The target is the bacteriophage SP-beta YorD domain-containing protein from the Rhizobium/Agrobacterium group.

Target sequence: MEFDFTNYPHDLSANEVQLLLGLEYPTLKRGIDYWVAHQVEQNSSVRTSPAVIIQWTPTVTPPTPEDIANLAIKYAIELSSFQLKEKRFNDYPAKTPLEFREWLVRIGQFPRGIKKMIDEVDSDELNASLESYWEYTDWFRRDDPFTVWLATALEKTPTEFDTIWNE

Starting nanobody, numbered sequentially along the chain: QVQLVEYGGGSVQAGGYLRLSCVASGSISGISKMGWYRQAPGKERELVASITNDDRKYYADSVKGRFTISRDNAKNTVYLQMNSLKPEDTAVYYCAAIVNTRGALVYWGQGTQVTVSS

Structure prediction before any mutation:
């Protein structure tokens, strides 16, 4: 059975719809009470539908696509903030520990030099936080506190560091 | 890319049983949840049962106690055991795989007819 997507009232992503549902229905839980997704063809990653509710188990009536479009207006500030964060996440992808260390070398830094800078931090609390992240993170993310600290430690502005992150 | 192959539909008399299976293949490491949905003529598609990759299960109220979802991780297969079938269970049953990556994607199977006669 196909859904009819003719003149669909919004072009929100599934993650944007789930944000809006979380704001409108704060007592409902994503993954338990509701789930939103885009359909794809088998053996493809090409979307064939807008964001549709594929699970709605609460007794309250599920919102229609028109209701969801209206939620985007009601929560425009929260939606805009979310969209900026998603764009930034996409523009500056996270690095695995190996990718991060290879990237450091590409920008003229060495992992043992970074470790030395961490060890020389005066604050025991900051040192512990940086050390834990350095040793145990699965992903180095551009906007995590460690990476913001590193930009400052390397005497780079946020804009300069954004640029070199993708080198 | 995920491919789903469904098995096990058919016709039975009320009180009977059927077992559906759905084999997933392709880029399956991103699958966070698999489930069974059904659609009777003139009705909307409804979630029947689901199972997450950490083995949390959901059942619609209409099937609790009669249907059981299970998974065989070695075969990347999800099963729906349907006992004490009723004419109201007559529907096309669809396997779904949900990939919780950017944009949250659902893959649908082609559907298998289940017919329960009185």
């Amino acid at each position: 059975m196909e859904f009819d997507f003719t003149n669909y009232p919004h072009d929100l992503s599934a993650n944007e719809v789930q944000l809006l549902l979380g704001l409108e229905y704060p007592t409902l839980k994503r993954g338990i009470d509701y789930w939103v997704a885009h359909q794809v063809e088998q053996n493809s990653s090409v979307r064939t539908s807008p964001a549709v509710i594929i699970q709605w188990t609460p007794t309250v009536t599920p919102p229609t696509p028109e209701d969801i479009a209206n939620l985007a207006i009601k929560y425009a500030i929260e939606l805009s903030s979310f969209q900026l964060k998603e764009k930034r996440f996409n523009d500056y992808p996270a690095k695995t520990p190996l990718e991060f260390r290879e990237w450091l070398v590409r920008i003229g830094q060495f992992p043992r030099g970074i470790k030395k800078m961490i060890d020389e931090v005066d604050s025991d609390e900051l040192n512990a936080s940086l050390e834990s992240y350095w040793e145990y993170t699965d992903w180095f993310r551009r906007d995590d506190p460690f990476t913001v600290w590193l930009a400052t430690a390397l005497e780079k502005t946020p804009t300069e560091f954004d640029t070199i992150w993708n080198e | 890319q995920v491919q789903l192959v469904e098995y096990g539909g058919g016709s039975v008399q009320a009180g009977g049983y059927l077992r559906l299976s759905c084999v997933a293949s392709g880029s399956i490491s991103g699958i966070s949840k698999m489930g069974w949905y059904r659609q009777a003529p003139g009705k909307e598609r409804e979630l029947v049962a689901s199972i997450t990759n950490d083995d949390r299960k959901y059942y619609a109220d209409s099937v609790k106690g009669r249907f059981t979802i299970s998974r065989d991780n070695a075969k990347n297969t999800v099963y729906l055991q349907m006992n004490s079938l009723k004419p109201e269970d007559t529907a096309v049953y669809y396997c779904a795989a949900i990939v919780n990556t950017r944009g949250a994607l659902v893959y649908w199977g082609q559907g298998t007819q289940v017919t329960v006669s009185s």

All structures and effects on binding described here were computed, not measured.

The first variant carried Y107Q in the binder's CDR3. The tyrosine had rested against target V40 and E41 and hydrogen-bonded to the backbone of S44. This variant came out behind the starting design in the prediction and was set aside. It could not be placed reliably on the target, so its contacts were unknown. Glutamine can form hydrogen bonds, but probably lacked the reach and broad packing surface of the aromatic side chain.

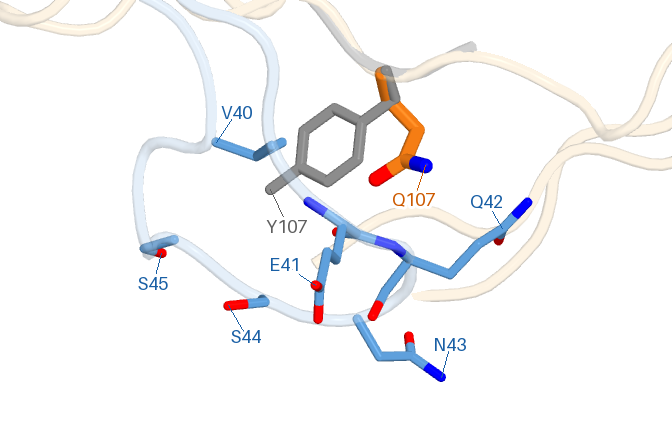
Y107Q beside target V40, E41 and S44, with the old side chain gray, the new one orange and target residues blue. Here and below, any dashes link polar atoms that lie close in one sampled model; only those that persist from model to model count as bonds in the text.

Y58N/N100E/A104G was also made from the starting design. In CDR2, Y58 had leaned on target T57, while in CDR3, N100 lay against target W35 and A104 shared a backbone hydrogen bond with target H38. The prediction put the combination ahead, and all three mutations were carried forward. N58 only grazed the target, E100 still met W35, and G104 kept the backbone bond, while binder Y107 lost its contact with target E41. These contacts did not explain the gain, and this comparison could not assign it to one mutation.

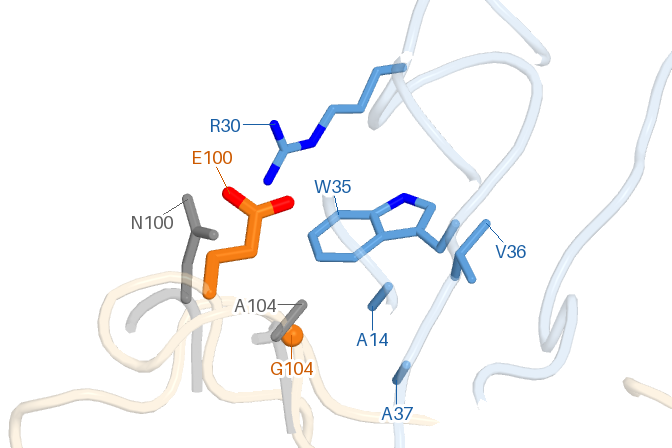
A104G and N100E, with target A14, R30, W35, V36 and A37.

S50G/R102L/Y107L replaced three hydrogen-bonding side chains. Binder S50 had bonded to target Q55, R102 to target S45, and Y107 to the backbone of target S44 while also covering V40. The variant fell far behind the best design so far in the prediction, and no dependable binding arrangement emerged. Neither glycine nor leucine offers a side-chain hydrogen bond, so the combined loss of polar contacts was a plausible cause.

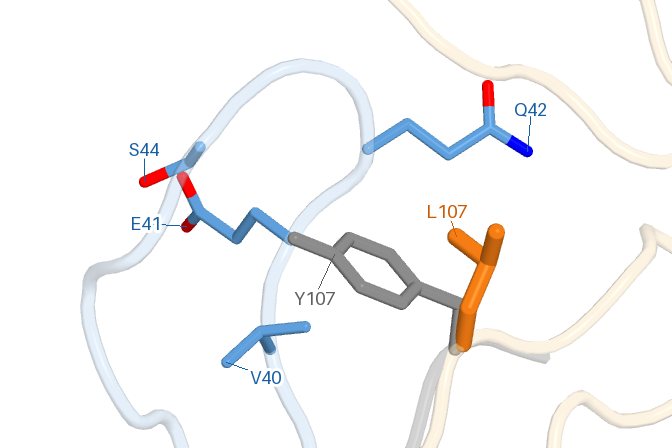
Y107L overlaid on the earlier design's pose, near target V40, E41, Q42 and S44.

The single mutation E100N restored the original asparagine where the binder's glutamate lay against target W35. It came out far behind in the prediction, with no convincing placement on the target. Glutamate therefore mattered in a design containing N58 and G104, although the starting design had accommodated asparagine. Its negative charge may have suited the nearby target R30, and its extra length may have helped it reach across W35.

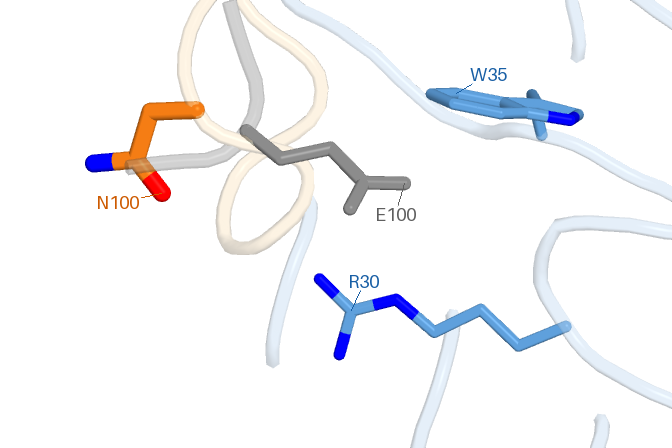
E100N superimposed on the earlier design's pose, with target R30 and W35.

In CDR1, S32D changed a serine that only brushed target W35. This variant came out ahead in the prediction and became the best design so far. The aspartate made no persistent target contact, and binder I98 lost its packing against W35, so direct contacts offered little explanation. The effect may have been indirect, since in this model binder E100 formed a salt bridge with target R30 and a hydrogen bond to W35.

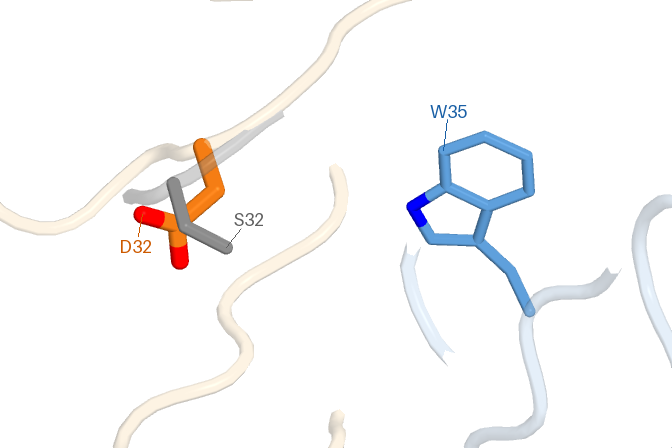
S32D and target W35.

I98L rearranged the branching of a CDR3 side chain that sat against target I54. The prediction left the two designs about level, and isoleucine was retained. Leucine reached both W35 and I54 on the target, but the binder's framework residue Y37 stopped packing against I54. One hydrophobic contact seemed to have been traded for another.

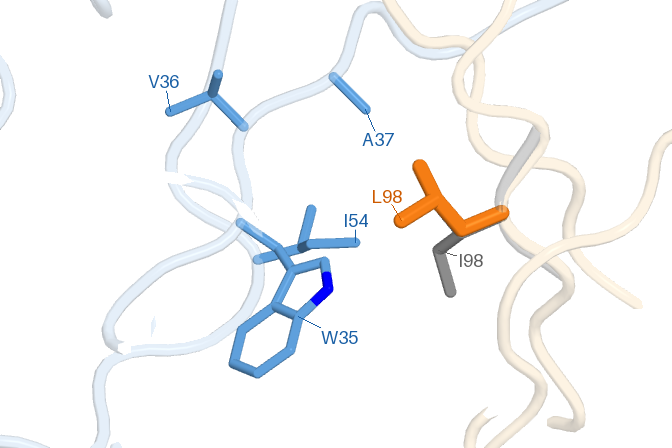
I98L among target W35, V36, A37 and I54.

Next came S50R/E100N/G103D. Binder S50 had hydrogen-bonded to target Q55, E100 had engaged target R30 and W35, and the backbone of G103 had bonded to that same arginine. In the prediction this variant landed far behind, without a well-defined complex. Removing the charge at position 100 had already been costly alone and could have accounted for the result, leaving the effects of the other two mutations unresolved.

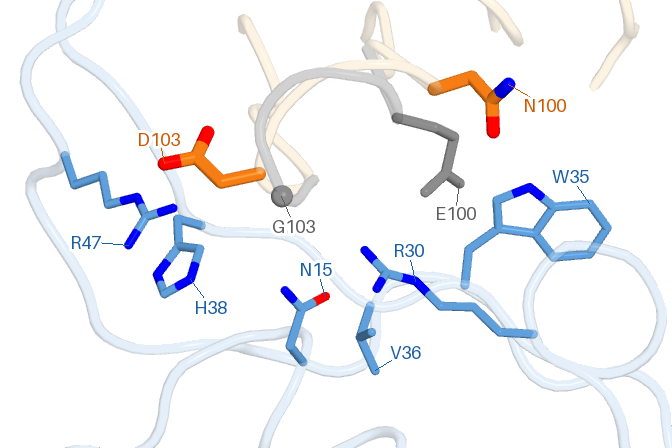
G103D and E100N laid over the earlier design's pose, with target residues including N15, R30, W35 and H38.

R56S/G104Y/L105R altered CDR2 and CDR3 together. R56 had hydrogen-bonded to the backbone of target G31, G104 had paired with the backbone of target H38, and L105 had rested on target V40. The variant came out far behind in the prediction, and its position on the target was uncertain. Possible reasons included the loss of the arginine's long reach, a bulky ring at the backbone pairing, and a charge beside the nonpolar valine.

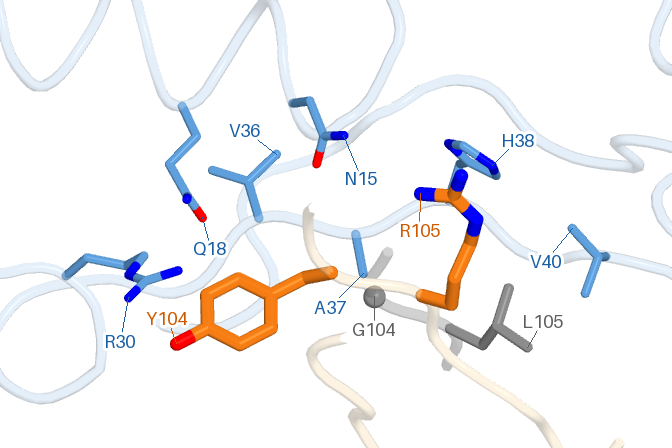
G104Y and L105R, with target residues including N15, Q18, H38 and V40.

K33E/G103T/V106Y began with a charge reversal in CDR1, where K33 had lain along target W35 and hydrogen-bonded to Q55. Binder G103 had bonded through its backbone to target R30. Binder V106 had nestled among target A37, Q39 and I54 while pairing with the backbone of H38 and V40. The prediction placed this variant far behind.

Y106 preserved the backbone pairing and the I54 contact but no longer packed against A37 or Q39. T103 lost the bond to R30, whereas E33 both touched and hydrogen-bonded to W35. Among other shifts, binder Y37 exchanged its hydrogen bond to the target I54 backbone for one to Q55. Tyrosine may have been too large for the valine's niche, though its effect was not isolated.

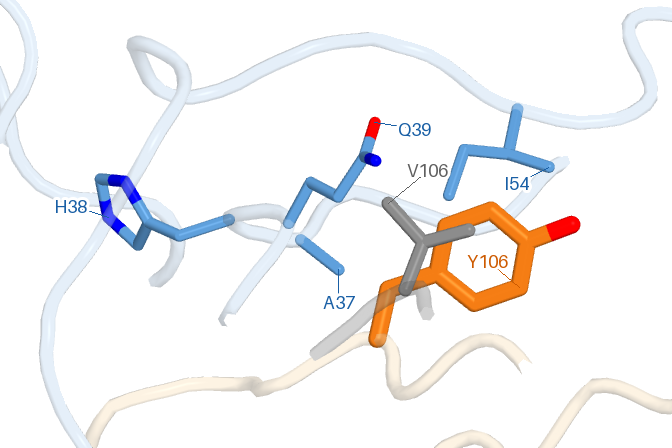
V106Y beside target A37, H38, Q39 and I54.

K33L changed only the lysine that contacted target W35 and Q55. It came out ahead in the prediction and was kept, joining S32D and the earlier three mutations. Leucine stayed against W35 and gave up the bond to Q55, which found a partner in binder N58. Binder I98 regained its contact with W35, while Y37 lost one with target F3. A nonpolar neighbor probably suited the tryptophan better than a charged one. Binder E44 also no longer lay close to target D4, which may have eased repulsion between the two acids.

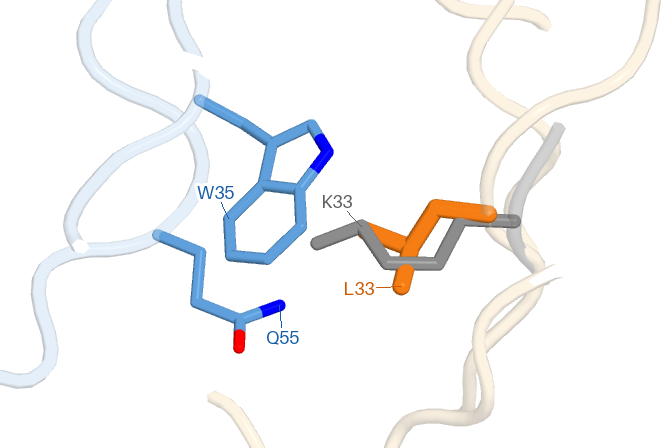
K33L with target W35 and Q55.

S50E/G104N/V106Q was built on this new design. S50 had supplied a hydrogen bond to target Q55, and G104 and V106 had paired with the target backbone at H38 and V40, the valine also fitting against A37, Q39 and I54. The variant trailed far behind in the prediction and yielded no trustworthy complex. A polar glutamine in the valine's largely nonpolar site was one likely liability, but larger side chains at the other two positions could also have interfered.

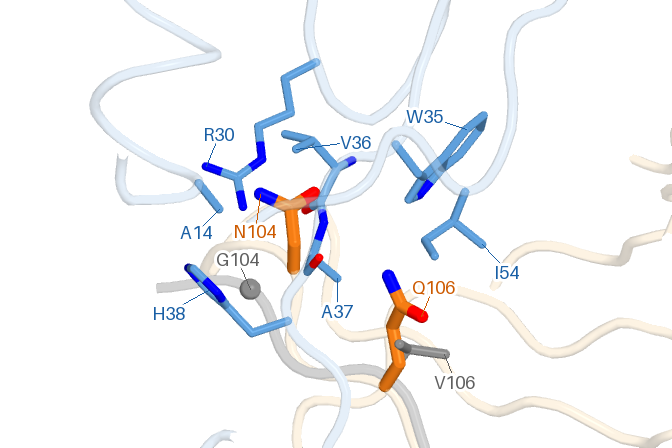
V106Q and G104N overlaid on the earlier design's pose, with target residues including A14, A37, H38 and I54.

S50R then changed only the CDR2 serine that bonded to target Q55. The prediction put it far behind the best design so far, with no reliable orientation on the target. Arginine is a capable hydrogen-bond donor, so its size or charge was the more likely problem. Together with the multiple mutants carrying glycine or glutamate here, this suggested a preference for a small polar side chain.

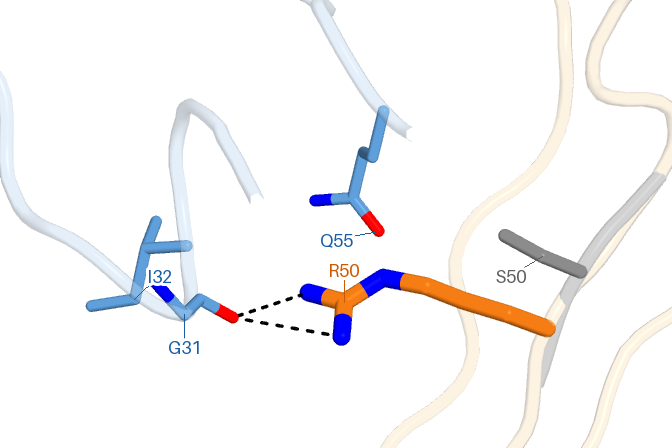
S50R near target G31, I32 and Q55.

G104H added a side chain to the binder glycine whose backbone paired with target H38. This variant came out behind in the prediction. Histidine nevertheless kept the backbone bond, touched target A14 and hydrogen-bonded to target N15 and Q18. The contacts alone did not account for the outcome. Strain in the loop or the cost of stripping water from polar groups may have outweighed the added interactions.

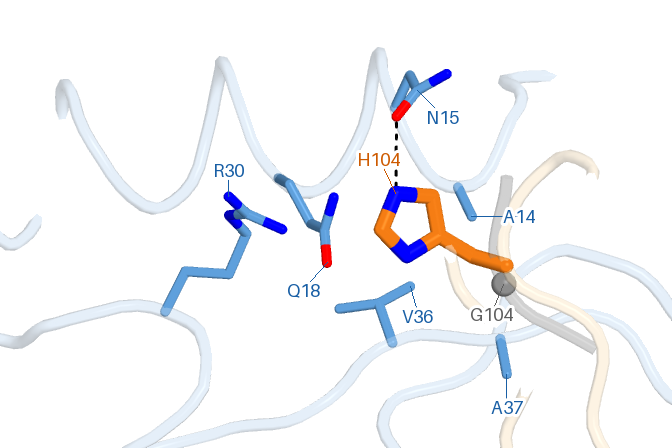
G104H with target residues including A14, N15 and Q18.

In T52L/R56I/G103R, the threonine had rested against target W35 and the arginine had bonded to the backbone of target G31. Binder G103 by now made only glancing contacts, including with target N15 and R30. The prediction left the variant far behind. L52 met target G31 instead of W35, I56 lay against target I32 without the former hydrogen bond, and R103 scarcely engaged the target. Binder R102 gained contacts with target N15 and F89, but N58 lost its bond to target Q55. The disturbance of CDR2 plausibly cost more than CDR3 gained.

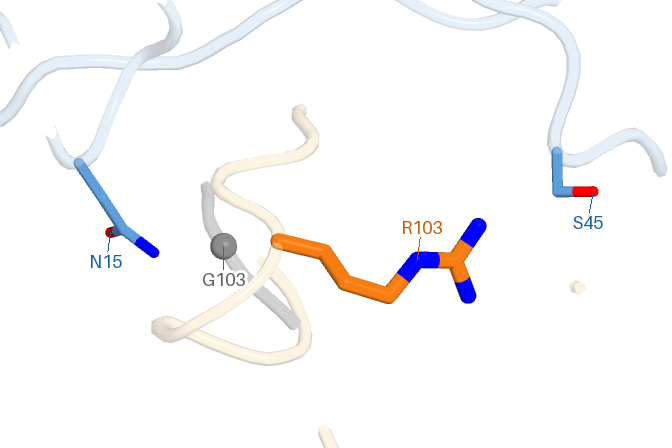
G103R beside target N15 and S45.

Y107H put a smaller ring in place of the tyrosine that covered target V40 and bonded to the S44 backbone. It fell behind in the prediction. Histidine maintained the V40 contact but not the hydrogen bond. Elsewhere, binder Y37 lost its packing against target I54, and N58 its bond to target Q55. As with glutamine at this position, the shorter side chain probably could not span both V40 and S44.

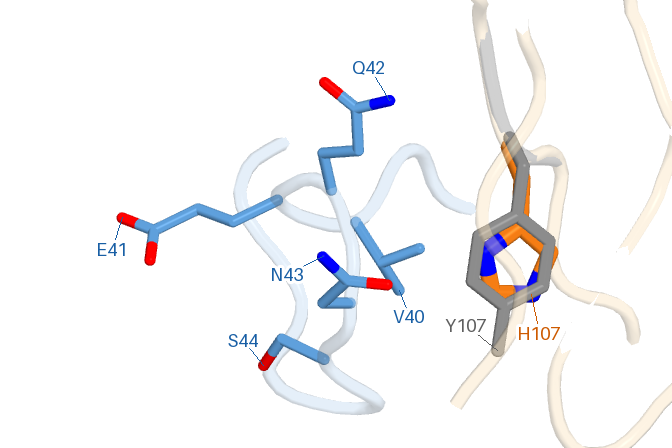
Y107H alongside target V40 through S44.

T52V/I98V/E100D made three conservative changes around target W35, which all three original residues touched. I98 also contacted target I54, and E100 formed the salt bridge with target R30. The variant came out behind in the prediction, although every one of those contacts persisted. Shorter side chains at 98 and 100, or the missing hydroxyl at 52, may have loosened the fit, but the contacts gave no clear answer.

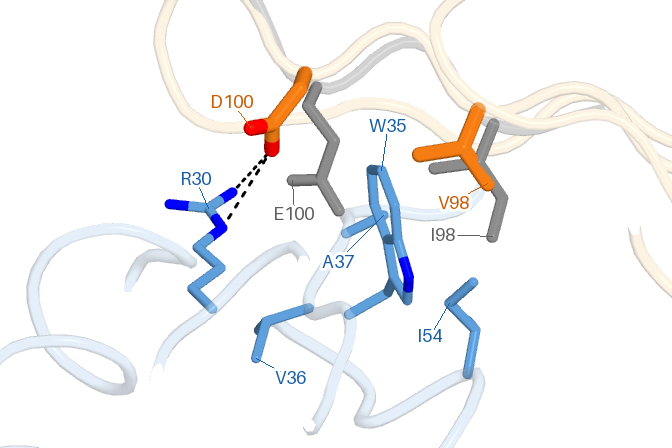
E100D and I98V, with target R30, W35, V36, A37 and I54.

The best design overall carried S32D/K33L/Y58N/N100E/A104G. It came out far ahead of the starting nanobody in the prediction, and its interface was modelled with moderate confidence.

Final sequence: QVQLVEYGGGSVQAGGYLRLSCVASGSISGIDLMGWYRQAPGKERELVASITNDDRKNYADSVKGRFTISRDNAKNTVYLQMNSLKPEDTAVYYCAAIVETRGGLVYWGQGTQVTVSS

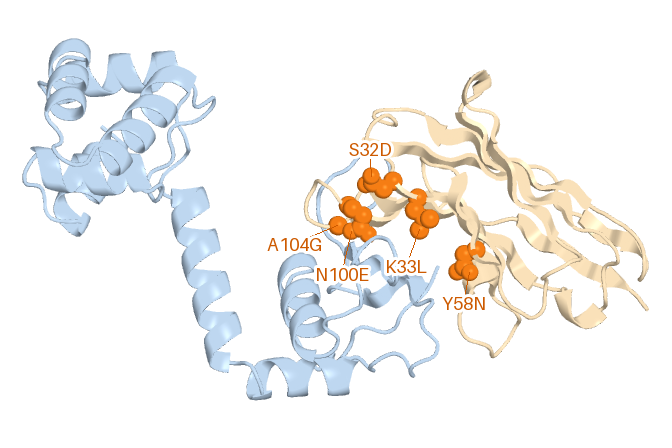
The whole final complex, with the target pale blue, the binder pale orange and side chains that differ from the start as orange spheres.

For this target, the predictions favor a CDR3 that pairs backbone to backbone with target H38 and V40. Along that stretch of the binder, they favor a small residue at 104, a compact hydrophobic valine at 106 against target A37, Q39 and I54, and tyrosine at 107 to reach both target V40 and S44. Around target W35, the preferred binder residues are nonpolar L33 and I98, together with T52 and a glutamate at 100 that can pair with target R30. In CDR2, the models favor polar partners, with small S50 and N58 serving target Q55 and R56 reaching the target G31 backbone. The framework also contributes, though it was not varied: the binder's first four residues and W108 meet the target loop from Q39 to S44, and binder Y37 holds target I54.

The predictions argue against arginine at binder position 50, losing the acid at 100, adding bulk at 104 and shortening the side chain at 107. Large or polar residues at 106 also appear unfavorable, although they were tested only in combination. Keeping the close fit of these positions is expected to serve binding better than simply adding contacts.